Client: The target is an arsenate reductase from unclassified Betaproteobacteria. The site mixes many lysines and arginines with a few nonpolar side chains, and covering charged groups costs them their water. How does a 69-residue minibinder cope with that?

Target: MNINLFGIKTCDKVRSATKWLIANKINYHFIDLKSRKLQDAEINIWLKKISWEKIINKNSSTWRALSDDDKLKIVDCKSAKNLIIKQPLVMKRPIIEFGQQLIVGFSEKNFEDTFR

Starting binder: GLTPEQREERRRALQLIELERTDRLVNEMARAIGLSRGDPNFEEVIYRLLDEIMAEVAPEMAVVEAAMQ

Co-folded model of the target and the binder:
């Protein structure tokens, strides 16, 4: 079963998730959000599994750098998707694809419950 | 030649080495510029600095990676 981990190398949660996977001998493919453009189809699949409000990280510097007008435009899946494509670092990290599951962020408990 | 299991073990070891190196670089850069992990700009600032450093050392990293093959 393929595991795709989307993130950036300097994110503490990304590094913690990666360390956990390696320690548990679980293979994964790292996808660098700074270098790899997200596809519309990928994000559509993610938004079927989790609400856009839970994927957008309003604490990120990317979100905080948006103008008030631009923040007000983010009101649905379509507007959130358009933002994510343009500025993928607005998302919570990591985003992990594991079979039909989508995992957002890292906690040891959630990873233990998901990967065993 | 390596068995499939030995190849996977080597791949994981290389991943761990790279991860630990990145961890050290992030910590060293944060310390050098006085940036705390509580700073809301931490990830962006450190990532930008890491990009600059990785661009300068990319040939050296390729040599190390090849030697680990």
């Amino acid at each position: 079963m393929n595991i795709n981990l989307f993130g950036i190398k300097t994110c503490d949660k990304v590094r913690s998730a990666t360390k956990w996977l390696i320690a548990n001998k679980i293979n994964y493919h790292f996808i660098d959000l700074k270098s790899r453009k997200l596809q519309d189809a990928e994000i559509n699949i993610w938004l079927k599994k989790i609400s856009w409000e839970k994927i957008i990280n309003k604490n990120s510097s990317t979100w905080r750098a948006l103008s008030d007008d631009d923040k007000l435009k983010i009101v649905d899946c379509k507007s959130a998707k358009n933002l994510i494509i343009k500025q993928p670092l607005v998302m919570k990290r990591p985003i992990i694809e594991f079979g039909q599951q989508l995992i957002v962020g890292f906690s040891e408990k959630n990873f233990e419950d998901t990967f065993r | 030649g390596l068995t499939p299991e030995q190849r996977e073990e080597r791949r994981r070891a290389l991943q761990l080495i790279e991860l630990e190196r990145t961890d050290r670089l992030v910590n060293e850069m944060a310390r050098a510029i006085g940036l705390s992990r509580g700073d809301p700009n931490f990830e962006e600032v450190i990532y930008r600095l890491l990009d600059e450093i990785m661009a300068e050392v990319a040939p050296e990293m390729a040599v190390v990676e090849a030697a680990m093959q």

Consultant: We can follow it mutant by mutant, comparing each with the incumbent, the best design so far. All structures are predicted, and every verdict on binding comes from scoring them, not from measurement. Changes are always in the binder, and I label the target's residues as such.

Client: What about Q15→K, in the first helix?

Consultant: The starting design has no reliable placement on the target, so none of its residues has a known partner. Predicted affinity falls, and the placement stays uncertain.

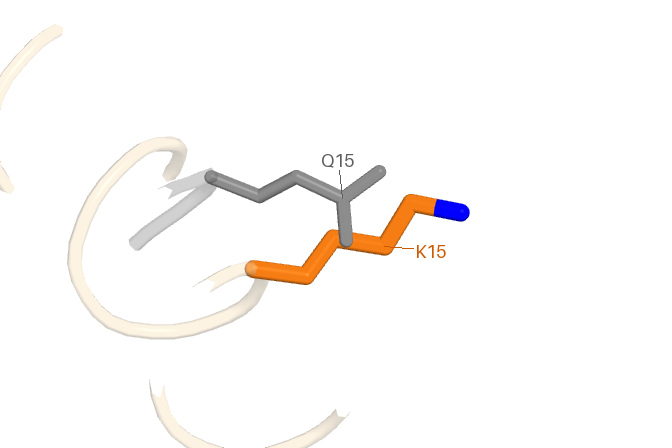
Q15→K, with no target residue near enough to draw; close-ups show old side chains in gray, new ones in orange and the target in blue. Each close-up shows one of several predicted models, with close polar atoms joined by dashes; a bond that most other predictions lack is treated as absent in the text.

Client: And reversing a charge on that helix, R12→E?

Consultant: That mutant is less likely to bind, by the model. Adding acid near a basic site is evidently not enough by itself.

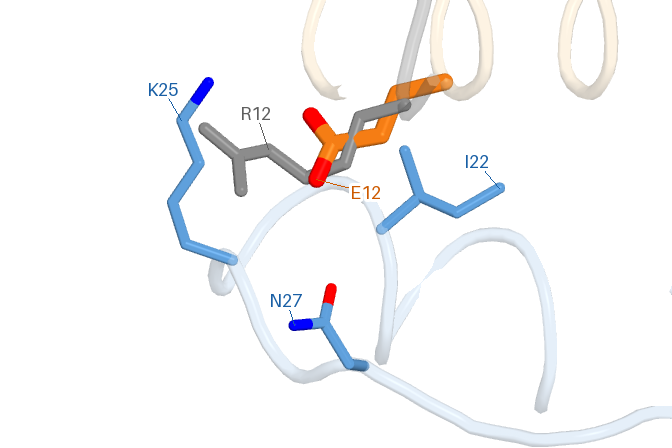
R12→E with target I22, K25 and N27.

Client: The opposite reversal on the second helix, E43→K?

Consultant: It is predicted to diminish binding. The target's positive charges may repel the lysine, but there is no dependable structure to check.

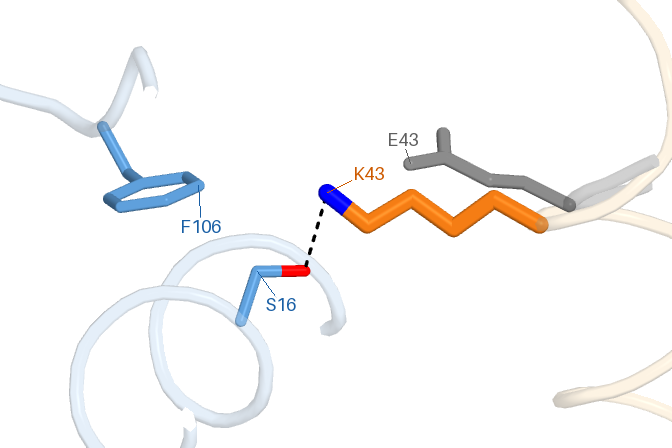
E43→K with target S16 and F106, the old binder overlaid on the new model.

Client: L19→Q on the first helix, with Y47→N and L50→E on the second?

Consultant: Three largely nonpolar side chains turn polar, and predicted affinity decreases. The complex remains ill-defined, and no single change can be blamed.

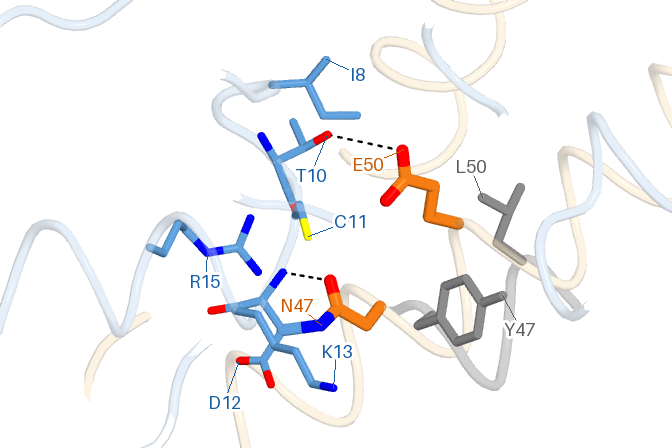
Y47→N and L50→E near target I8, T10 and R15, with the old binder overlaid.

Client: An aromatic ring, Q15→F?

Consultant: This is expected to reduce affinity, as lysine was. No trustworthy contacts explain why.

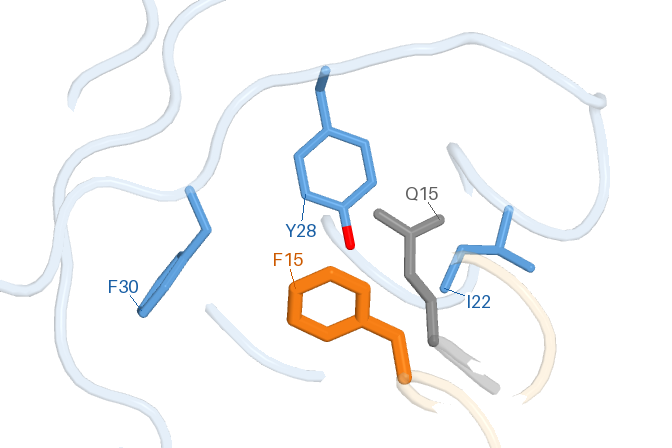
Q15→F with target I22, Y28 and F30.

Client: R12→K, which keeps the charge?

Consultant: Predicted affinity falls, again without a settled complex. Since both replacements do worse, arginine's shape or hydrogen bonding may matter beyond its charge.

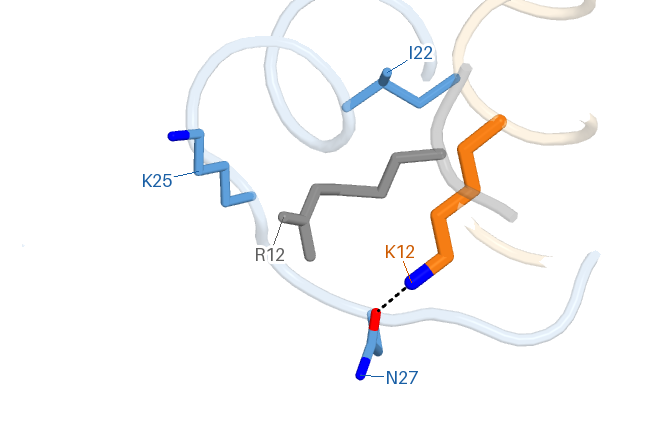
R12→K with target I22, K25 and N27.

Client: L16→M, also on the first helix?

Consultant: Predicted affinity holds about level, so the start remains the incumbent. The methionine does rest against target I22, which suggests a nonpolar contact there.

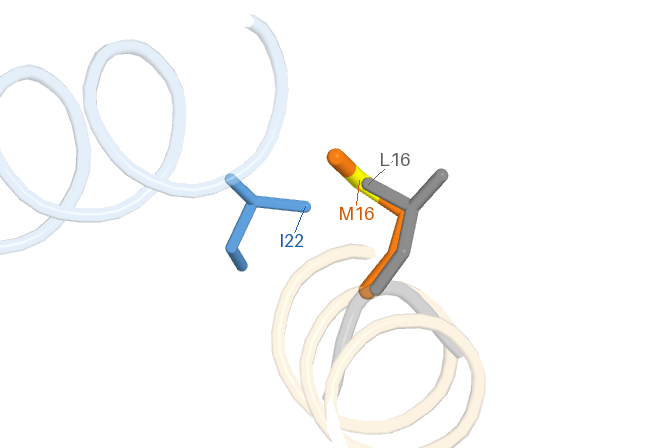
L16→M with target I22.

Client: Q15→P, together with N41→Q and Y47→F on the second helix?

Consultant: By the model, this mutant is less likely to bind, and it finds no clear position. Proline may disrupt the first helix, though it isn't tested alone.

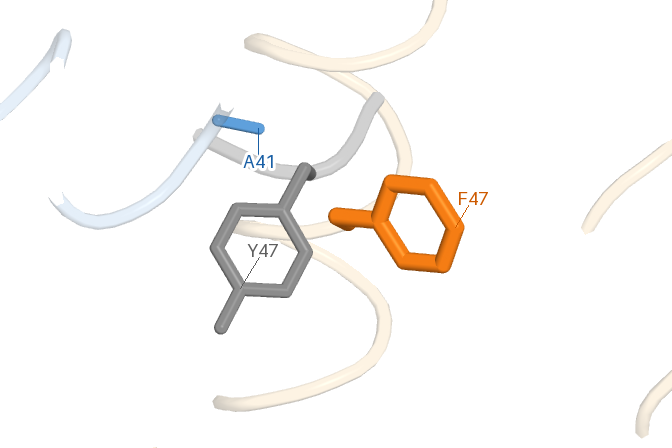
Y47→F with target A41, the old binder overlaid.

Client: D23→E, lengthening an acid on the first helix?

Consultant: Predicted affinity rises, and this becomes the incumbent. The binder now has a defined placement, with E23 forming a salt bridge to target K19. The extra methylene probably lets the carboxylate reach the lysine.

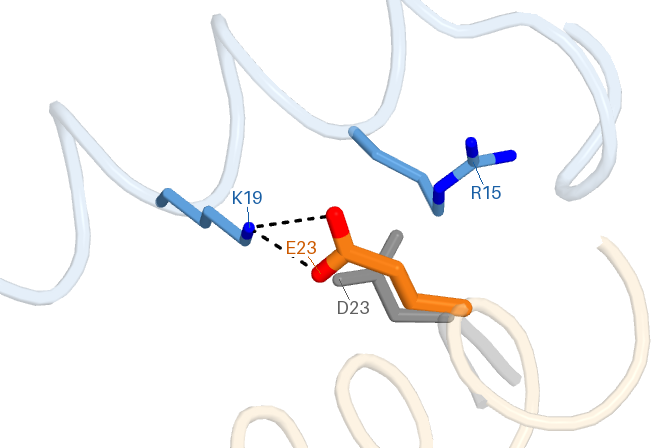
D23→E with target R15 and K19.

Client: From there, E23→Q, E43→D and D51→Q?

Consultant: Those three acids form salt bridges with target K19, R93 and K34 respectively, and E43 also touches target C11. Predicted affinity falls sharply, and the defined placement is lost. Removing two charges and shortening the third plausibly weakens the bridges, but their shares can't be separated.

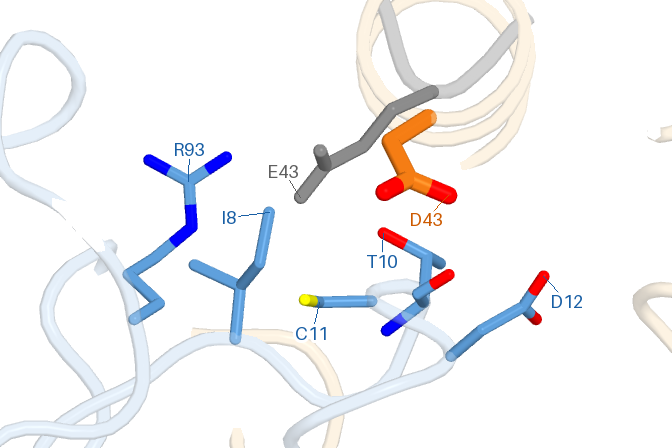
E43→D near target C11 and R93, overlaid on the incumbent's placement.

Client: L16→A?

Consultant: L16 lies against target I22. Trimming it is expected to reduce affinity greatly, and the binder no longer docks convincingly. Methionine was tolerated earlier, so the position seems to need nonpolar bulk that alanine lacks.

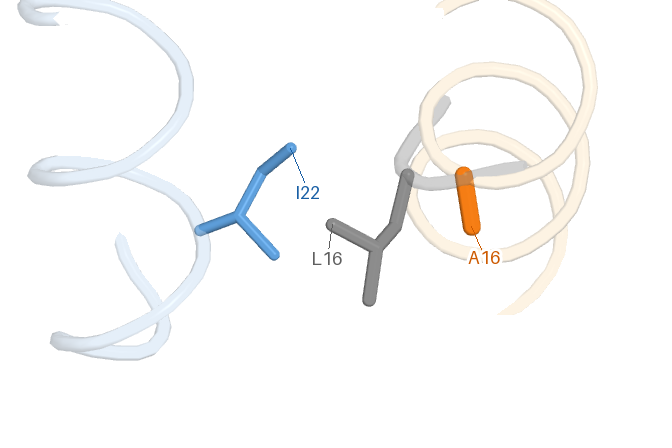
L16→A with target I22, overlaid on the incumbent's placement.

Client: E18→Q, E44→K and D51→Q?

Consultant: E18, on the first helix, pairs with target K9, and D51 with target K34. E44 touches and hydrogen-bonds to target S61. The mutant is far less likely to bind, by the model, and has no dependable placement. Losing two salt bridges is a plausible cause, though the added lysine confounds that reading.

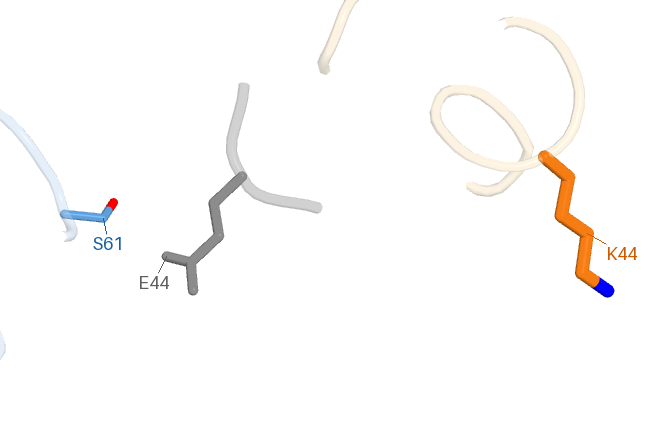
E44→K with target S61, overlaid on the incumbent's placement.

Client: E44→N alone?

Consultant: This replaces the residue bonded to target S61, and predicted affinity is essentially unchanged. Asparagine only grazes the serine, so that hydrogen bond and the acid here look dispensable. The incumbent stays.

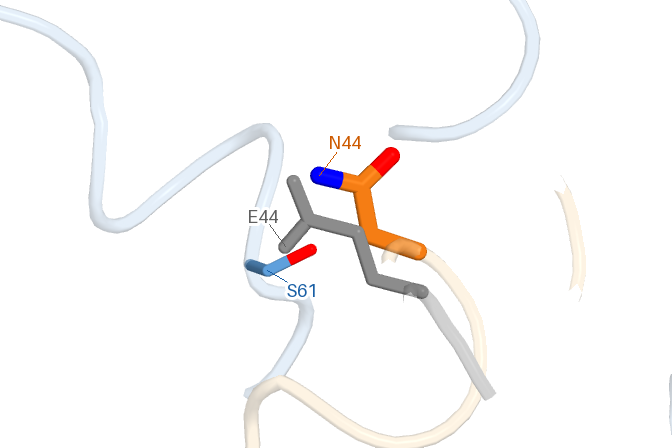
E44→N with target S61.

Client: L50→H?

Consultant: L50 just brushes target T10, in a loop. The change is predicted to boost binding greatly, making this the incumbent. Histidine sits more fully against target T10, and binder E23 gains contact with target R15. A flat, polar ring probably suits the threonine's partly polar surroundings better than leucine does.

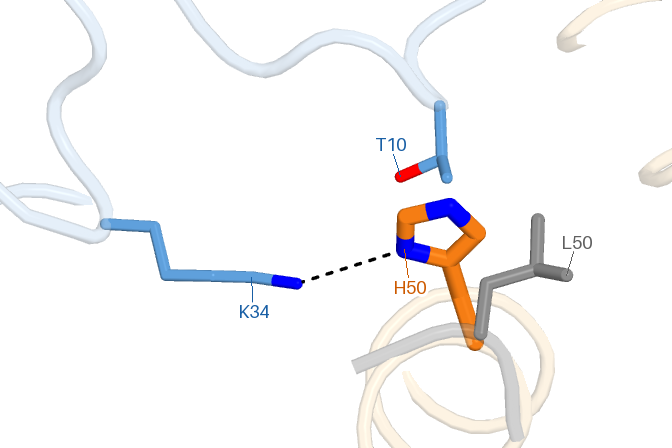
L50→H with target T10 and K34.

Client: Q15→N, L19→K and E44→D?

Consultant: Q15 leans on target I22 and Y28, L19 on target R15, T18 and K19, and E44 on target S61. Predicted affinity decreases steeply, and the docking becomes uncertain. A lysine facing two positive side chains is a likely culprit, though shortening the other two residues may contribute.

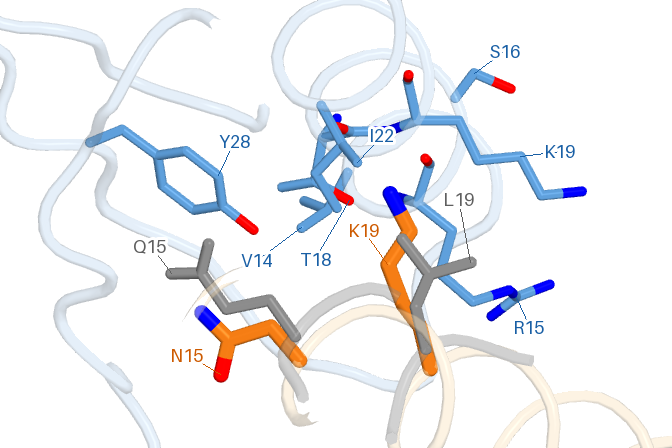
L19→K and Q15→N near target R15, T18, K19, I22 and Y28, overlaid on the incumbent's placement.

Client: L19→V, E44→K and Y47→E?

Consultant: L19 and E44 have those same partners, while Y47 lies against target I8, K34 and L89. Predicted affinity increases greatly, and all three changes enter the incumbent.

V19 keeps leucine's partners. K44 still touches target S61, although it sits near the like charge of target R64, and binder P40 loses its backbone hydrogen bond to that arginine. E47 retains contact with target L89, hydrogen-bonds to target S61 and forms a salt bridge with target R93. Binder H50 now hydrogen-bonds to target T10 and reaches target I8 and K34, both formerly touched by the tyrosine. Y47→E may therefore add polar contacts while making room for the histidine, but no mutant isolates it.

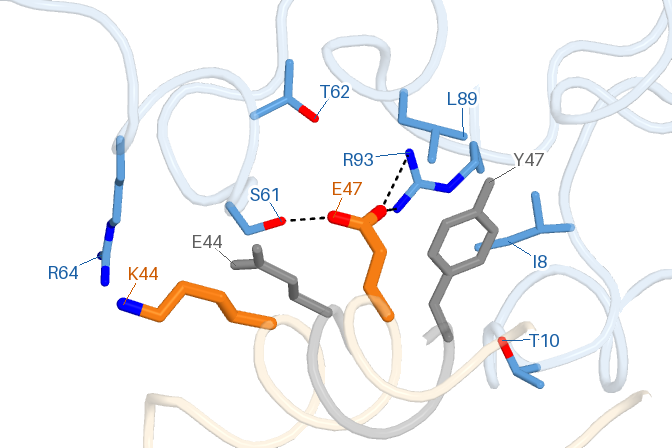
Y47→E and E44→K with target I8, T10, S61, R64, L89 and R93.

Client: K44→Y?

Consultant: K44 is the lysine touching target S61, close to target R64. Predicted affinity scarcely moves, so the incumbent stands. Tyrosine lies against both residues, binder N41 gains a hydrogen bond to target R64, and E47 engages the backbone of target S61. The extra contacts bring no clear gain, suggesting that this position is permissive.

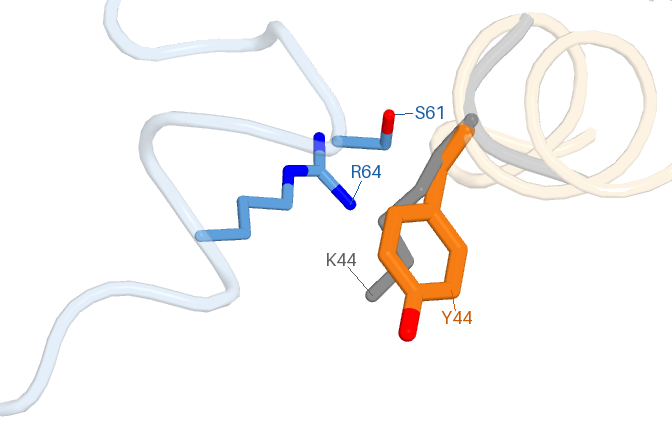
K44→Y with target S61 and R64.

Client: V19→I?

Consultant: V19 rests on target R15, T18 and K19. The mutant is about as likely to bind, by the model, and valine stays. Isoleucine meets the same three residues, so its extra carbon apparently adds little.

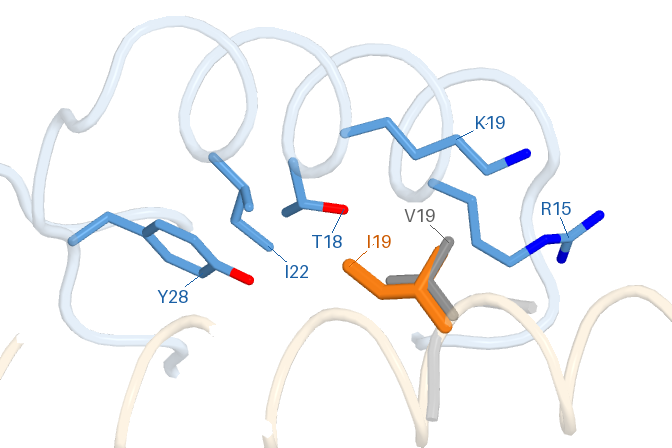
V19→I with target R15, T18, K19, I22 and Y28.

Client: K44→D, I46→Q and E47→D?

Consultant: K44 touches target S61, I46 skims target T10, and E47 engages target S61, L89 and R93. The combination is expected to reduce affinity. D44 still touches target S61, Q46 hydrogen-bonds to the backbone of target D12, and binder E23 gains a salt bridge with target R15. However, D47 keeps only its bridge to target R93, and binder T22 loses contact with target K9. Aspartate may be too short to serve three partners, though the other changes could share the blame.

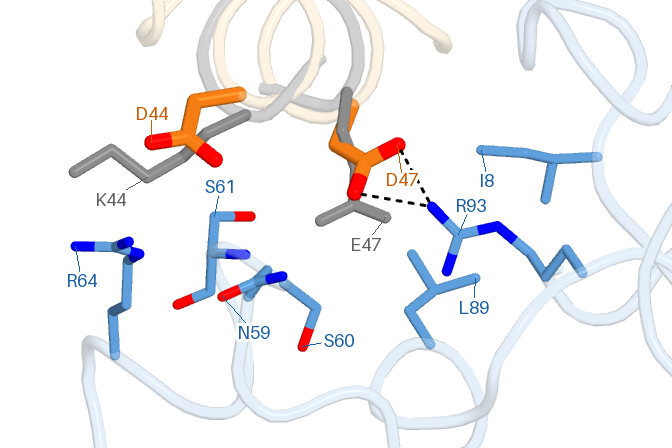
E47→D and K44→D with target S61, R64, L89 and R93.

Client: Which design comes out best overall?

Consultant: The one carrying L19→V, D23→E, E44→K, Y47→E and L50→H. It is far more likely to bind than the start, by the model, and its interface is predicted with confidence.

Final binder: GLTPEQREERRRALQLIEVERTERLVNEMARAIGLSRGDPNFEKVIERLHDEIMAEVAPEMAVVEAAMQ

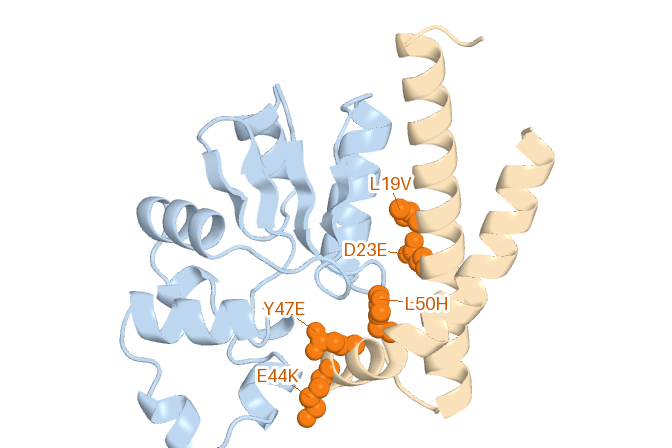
The final complex, with the target pale blue, the binder pale orange and side chains that differ from the start as orange spheres.

Client: So what does this target want from a binder?

Consultant: The predictions favor acids placed to reach its positive side chains: binder E18 to target K9, E23 to K19, E43 and E47 to R93, and D51 to K34. Glutamate beats aspartate at binder position 23, and perhaps at 47. Between the charges, they favor nonpolar bulk at 16 against target I22, valine or isoleucine at 19, and histidine at 50 against target I8, T10 and K34. Binder R12 and Q15, which meet target K25, N27 and Y28, are best kept, although the changes isolating them predate a defined placement. Position 44 accepts varied side chains.

The predictions argue against alanine at 16 and lysine at 43. On the weaker evidence of combined changes, also avoid lysine at 19 and neutralizing or shortening the bridging acids.